# Editing a nanobody against a four helix bundle protein

The target is a four helix bundle protein from Eubacteriales.

Target sequence: MEYVQDVNDDMLVLESREDYLDNVKHYMNLKVWQKSHQLAINMYKLTNKFPPDERYGMTNQIRRAVASIPTNIAEGHGRNSFGDFKRFISISIGSANEVEYLLLLSKDLGYINQESYEMLSKDLLIVLKMLQALKRAIEAKCNQNRL

Starting nanobody, numbered sequentially along its chain: QVQLVESGGGLVQAGDSLRLSCAASGRTSSNASMGWFRQALGKEREFVAVIILWMDITYYTDSVKGRFTISRDNAKNTVYLQMNSLKPEDTAVYYCARDDKYDFYGYDDPDEYDYWGQGTQVTVSS

Every structure here is a computed model of target and binder, and every outcome is a prediction from those models, not a measurement.

## CDR3 and CDR2 along the target's C-terminal helix

Binder Tyr105, in CDR3, rests against target Lys129 and Met130. What happens on changing tyrosine 105 to asparagine?

Prediction: Binding is far weaker than for the starting design, which remains the reference. The variant has no reliable modeled placement on the target. A short, polar amide probably cannot replace a broad ring lying against methionine and the hydrocarbon part of lysine.

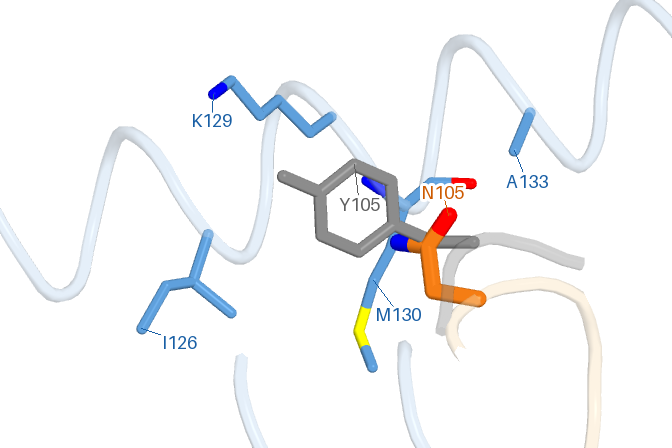
Tyrosine 105 to asparagine, with the old side chain in gray, the new one in orange, and target Ile126, Lys129, Met130 and Ala133 in blue. Only one of the repeated predictions is pictured each time, with dashes for its possible hydrogen bonds; the text counts only contacts that most of the models share.

Binder Ile57 touches target Ala137 and Lys141, while binder Asp103 touches target Met130 and forms a salt bridge with Lys31. What follows from combining isoleucine 57 to methionine, aspartate 103 to glycine and tyrosine 105 to glutamate?

Prediction: The variant binds much more weakly, and its position on the target is uncertain. Losing both a salt bridge and an aromatic ring is a plausible cause, but the effects cannot be separated.

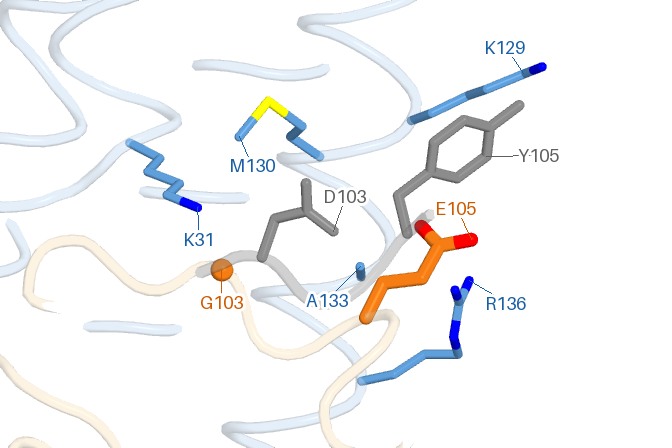
Tyrosine 105 to glutamate and aspartate 103 to glycine, with target Lys31, Lys129, Met130, Ala133 and Arg136.

Binder Asp56, in CDR2, only grazes target Lys141. How does aspartate 56 to leucine fare?

Prediction: Binding is about the same, and the reference stays. Leucine also just brushes Lys141, which suggests that this side chain contributes little here, charged or not.

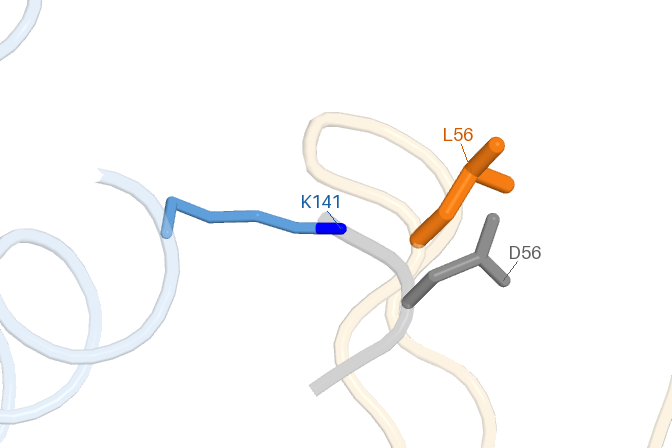
Aspartate 56 to leucine, with target Lys141.

## Around target Lys31, Met130 and Lys141

Binder Lys101, in CDR3, lies against target Lys31. What does lysine 101 to arginine do?

Prediction: Binding hardly changes, so the edit is not kept. Arginine touches Lys31 and hydrogen bonds to target Gln34, while binder Arg27 gains contact with target Asp22. The positive charge remaining beside Lys31 may limit any benefit.

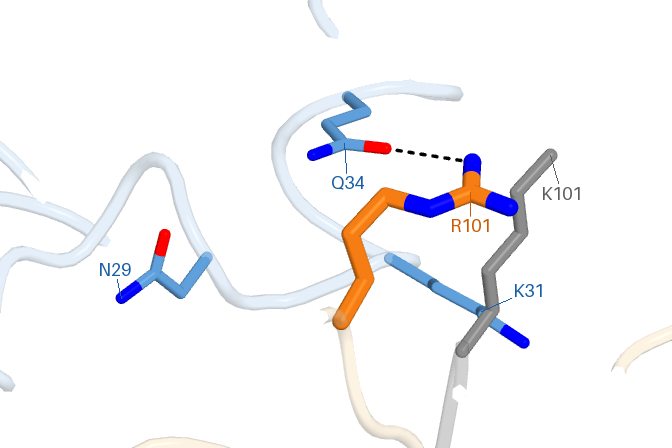
Lysine 101 to arginine, with target Asn29, Lys31 and Gln34.

Changing tyrosine 105 to phenylalanine removes only the hydroxyl from the binder ring beside target Lys129 and Met130. What is the effect?

Prediction: Binding is weaker, and tyrosine stays. Phenylalanine keeps those contacts and adds target Ala133, and binder Lys101 gains a backbone hydrogen bond to target Lys31. The hydroxyl seems to matter, although the contacts do not explain why.

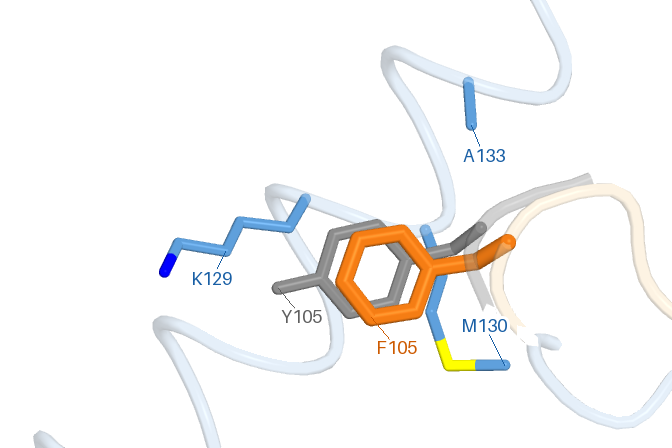
Tyrosine 105 to phenylalanine, with target Lys129, Met130 and Ala133.

Binder Asp56 skims target Lys141, Ile57 meets target Ala137 and Lys141, and Tyr105 meets target Lys129 and Met130. What comes of aspartate 56 to tyrosine, isoleucine 57 to valine and tyrosine 105 to aspartate together?

Prediction: Binding is far weaker than for the reference, with no dependable model of the complex. Loss of the ring at 105 is a likely contributor, though this variant cannot isolate it.

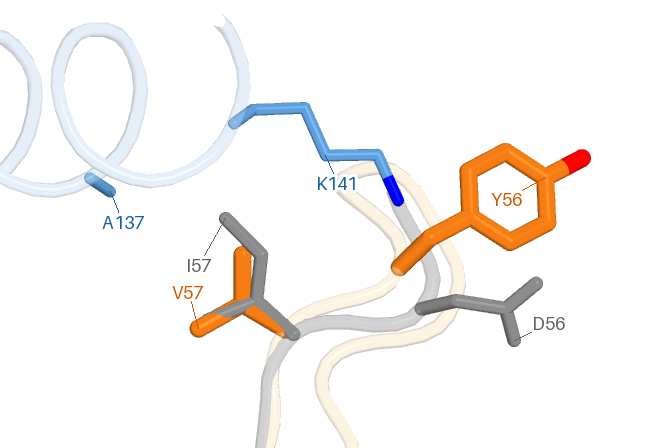
Aspartate 56 to tyrosine and isoleucine 57 to valine, laid onto the earlier design's pose, with target Ala137 and Lys141.

What does tyrosine 105 to aspartate do alone, replacing the binder ring against target Lys129 and Met130?

Prediction: Binding is again much weaker, and the nanobody finds no clear placement. This edit is therefore sufficient for a large loss. A negative charge offered to Lys129 apparently cannot substitute for aromatic packing.

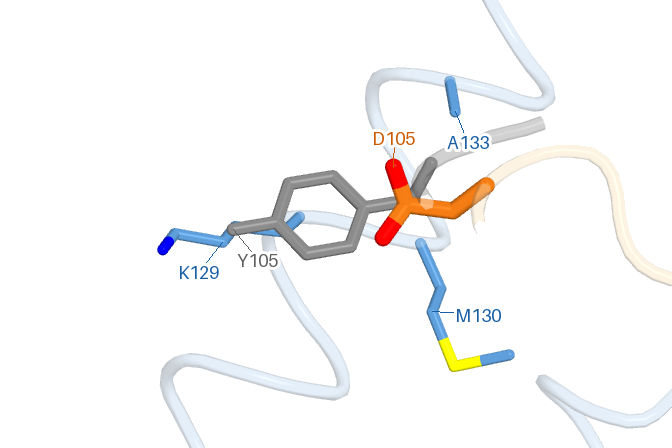
Tyrosine 105 to aspartate, with target Lys129, Met130 and Ala133.

Changing lysine 101 to glutamate reverses the charge of a binder residue touching target Lys31. How does the design respond?

Prediction: Binding is essentially unchanged, and the starting design is still the reference. Glutamate touches target Lys31 and Gln34 and makes a backbone hydrogen bond to Lys31, but no salt bridge. Since lysine, arginine and glutamate fare alike, charge seems unimportant at this position.

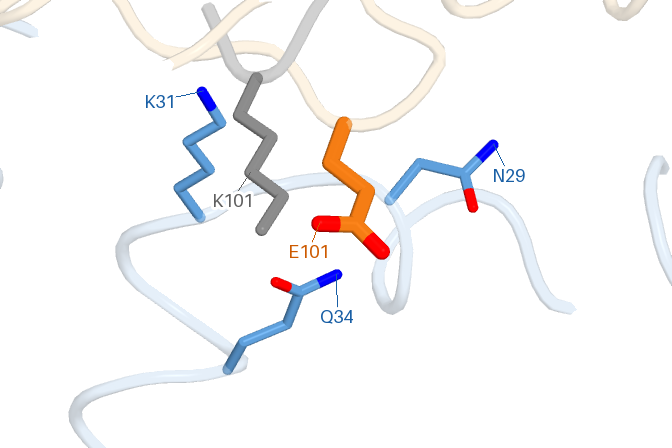
Lysine 101 to glutamate, with target Asn29, Lys31 and Gln34.

Binder Leu53, in CDR2, has no consistent contact with the target, whereas Lys101 leans on target Lys31. What happens with leucine 53 to glutamine plus lysine 101 to valine?

Prediction: Binding is stronger, and both edits enter the new reference. Val101 touches target Lys31 and Gln34, while Gln53 makes no lasting contact. Binder Met55 gains target Ala137 and binder Tyr105 gains target Ala133, but binder Asp103 loses target Met130. Nonpolar valine may suit the hydrocarbon stretch of Lys31, though an indirect effect of Gln53 is also possible.

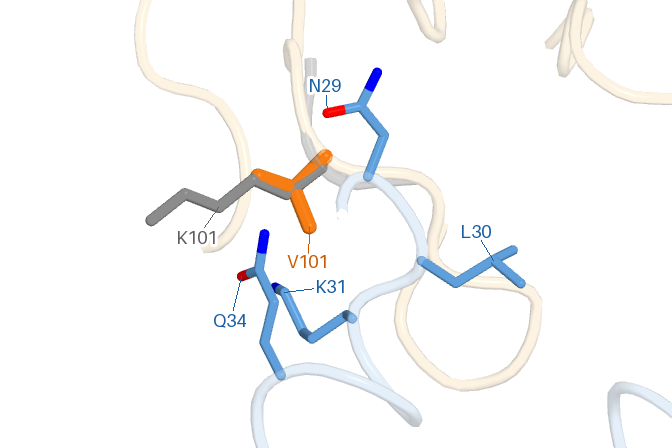
Lysine 101 to valine, with target Asn29, Leu30, Lys31 and Gln34.

In this reference, binder Ile57 meets target Ala137 and Lys141, Val101 meets target Lys31 and Gln34, and Tyr105 meets target Lys129, Met130 and Ala133. What results from isoleucine 57 to proline, valine 101 to tyrosine and tyrosine 105 to tryptophan?

Prediction: The combination weakens binding and is dropped. Tyr101 adds target Asn29, but Pro57 loses steady contact and Trp105 no longer touches Ala133. Those losses, or proline's constraint on the backbone, could be responsible.

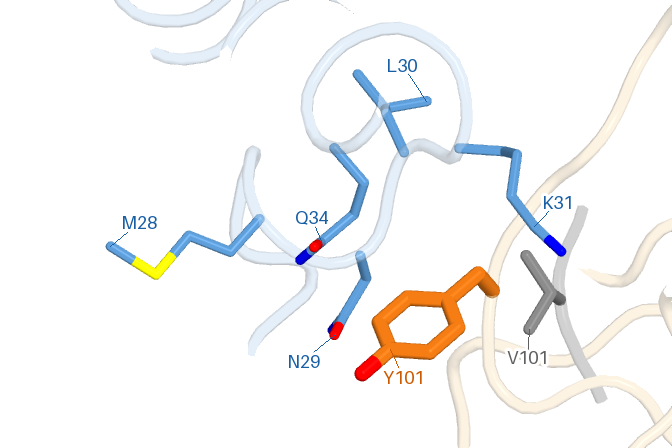
Valine 101 to tyrosine, with target Met28, Asn29, Leu30, Lys31 and Gln34.

Binder Tyr105 spans target Lys129, Met130 and Ala133. How does tyrosine 105 to histidine compare?

Prediction: Binding is weaker, so the reference holds. Histidine retains Lys129 and Met130 but misses Ala133. Its smaller, more polar ring probably covers this patch less well.

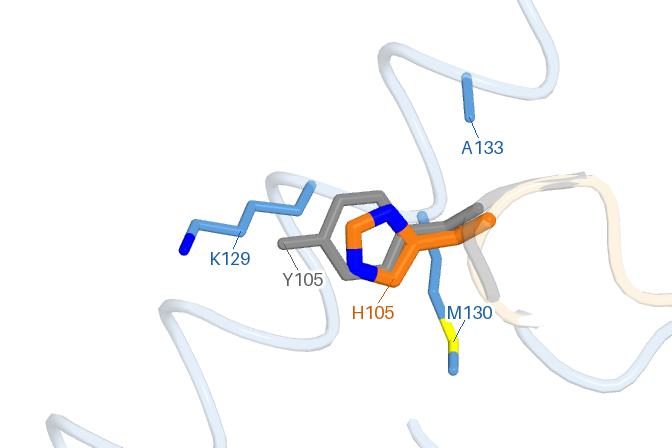
Tyrosine 105 to histidine, with target Lys129, Met130 and Ala133.

## CDR2 near target Phe82 and Phe85

Binder Trp54 sits among target His26, Leu30, His77 and Phe85. What is the effect of tryptophan 54 to phenylalanine?

Prediction: This variant binds more strongly and becomes the reference. Phenylalanine keeps Leu30, His77 and Phe85 while giving up His26. The smaller ring may fit this largely nonpolar site more comfortably, although the contacts alone do not account for the gain.

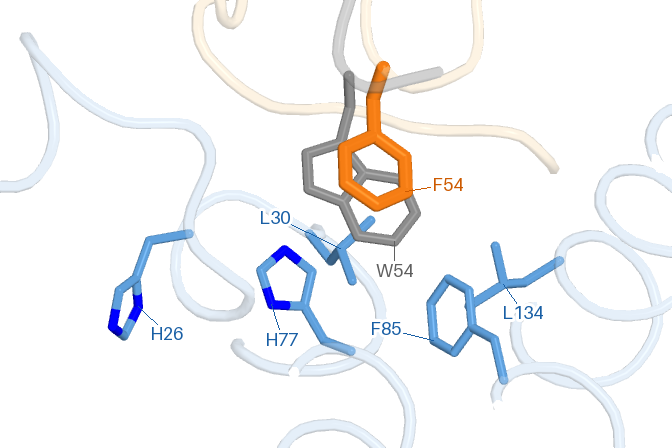
Tryptophan 54 to phenylalanine, with target His26, Leu30, His77, Phe85 and Leu134.

Binder Met55 touches target Phe82, Ala137, Ile138 and Lys141, with a backbone hydrogen bond to that lysine. Binder Thr58 has no regular target partner, and Val101 now touches only target Lys31. What follows from methionine 55 to leucine, threonine 58 to alanine and valine 101 to leucine?

Prediction: Binding is stronger, and all three edits are carried forward. Leu55 stops packing against Lys141 but keeps the hydrogen bond and the nonpolar contacts. Leu101 reaches target Asn29, Lys31 and Gln34, while Ala58 remains without a partner.

Elsewhere in the binder, Phe54 gains target Lys25, Asp56 a backbone hydrogen bond to target Lys141, and Asp99 a salt bridge with target Lys31. The leucines may seat both loops better, but no single edit can be credited.

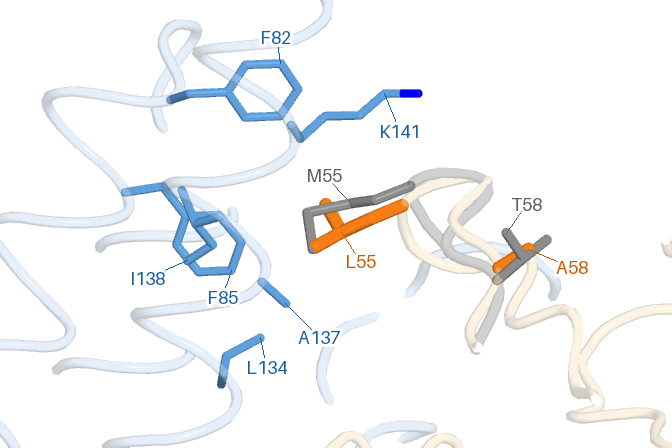
Methionine 55 to leucine and threonine 58 to alanine, with target Phe82, Phe85, Leu134, Ala137, Ile138 and Lys141.

## Beside target Ala137 and Lys31

Binder Ile57 now only brushes target Ala137, and binder Glu112, in CDR3, forms a salt bridge with target Lys31. What happens with isoleucine 57 to threonine and glutamate 112 to isoleucine?

Prediction: Binding is far weaker, and neither edit is kept. Thr57 makes only glancing contact with target Lys141, as does Ile112 with Lys31. The lost salt bridge is a likely cause, though threonine may contribute.

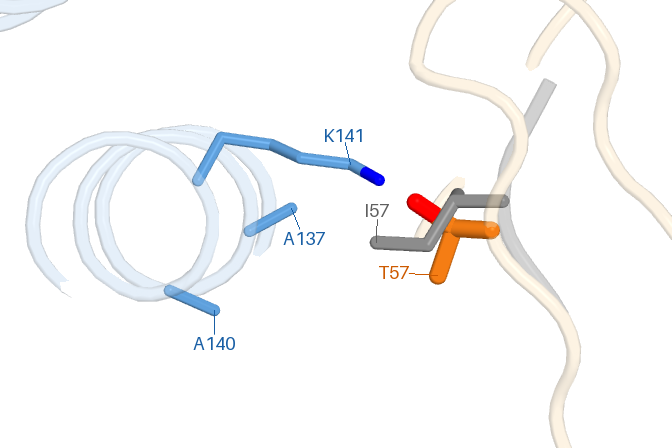
Isoleucine 57 to threonine, with target Ala137, Ala140 and Lys141.

What does isoleucine 57 to tryptophan do alone, at the same light contact with target Ala137?

Prediction: Binding becomes much weaker, leaving the reference unchanged. Tryptophan lies against target Ala140 and Lys141, but binder Phe54 loses target Lys25 and binder Asp56 loses its backbone hydrogen bond to Lys141. The bulky ring may make its own contacts by displacing the rest of CDR2.

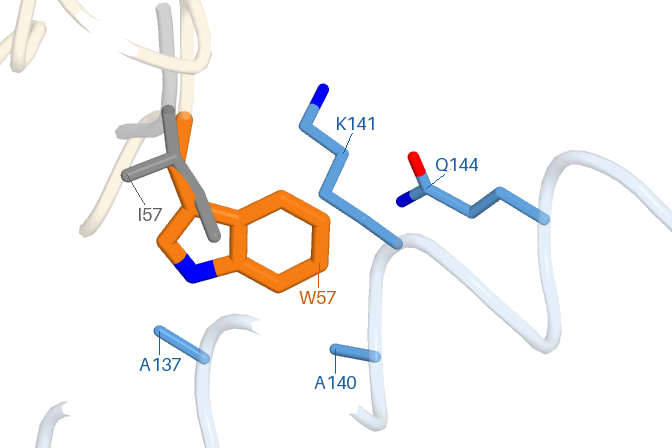
Isoleucine 57 to tryptophan, with target Ala137, Ala140, Lys141 and Gln144.

## The whole interface

The best design overall carries leucine 53 to glutamine, tryptophan 54 to phenylalanine, methionine 55 to leucine, threonine 58 to alanine and lysine 101 to leucine. Its predicted binding is far stronger than the starting design's, and its interface is modeled with confidence.

Final sequence: QVQLVESGGGLVQAGDSLRLSCAASGRTSSNASMGWFRQALGKEREFVAVIIQFLDIAYYTDSVKGRFTISRDNAKNTVYLQMNSLKPEDTAVYYCARDDLYDFYGYDDPDEYDYWGQGTQVTVSS

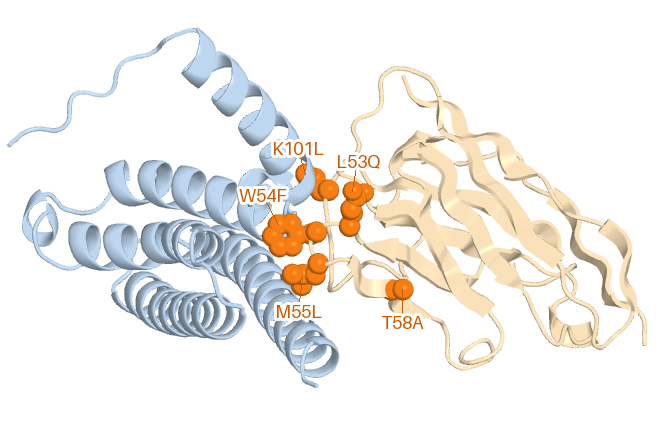
The final complex, with the target in pale blue, the binder in pale orange and the side chains that differ from the start as orange spheres.

In CDR2, the predictions favor phenylalanine over tryptophan at 54, against target Leu30, His77 and Phe85. They also favor leucine at 55, against target Phe82, Ala137 and Ile138, although its support, like that for Gln53 and Ala58, comes only from combined edits.

In CDR3, they favor tyrosine at 105, across target Lys129, Met130 and Ala133, and, again in combinations, a medium-sized nonpolar residue at 101. Acidic binder residues Asp99, Asp103 and Glu112 form modeled salt bridges with target Lys31. Binder Tyr102 pairs its backbone with target Asn29 and Lys31, and binder Phe104 covers target Ala133, Leu134 and Ala137, though no variant tests either position.

The predictions argue against replacing Tyr105, especially with a small polar or acidic residue, and against tryptophan's bulk at 57. Less directly, they also discourage removing the binder's acidic side chains around target Lys31.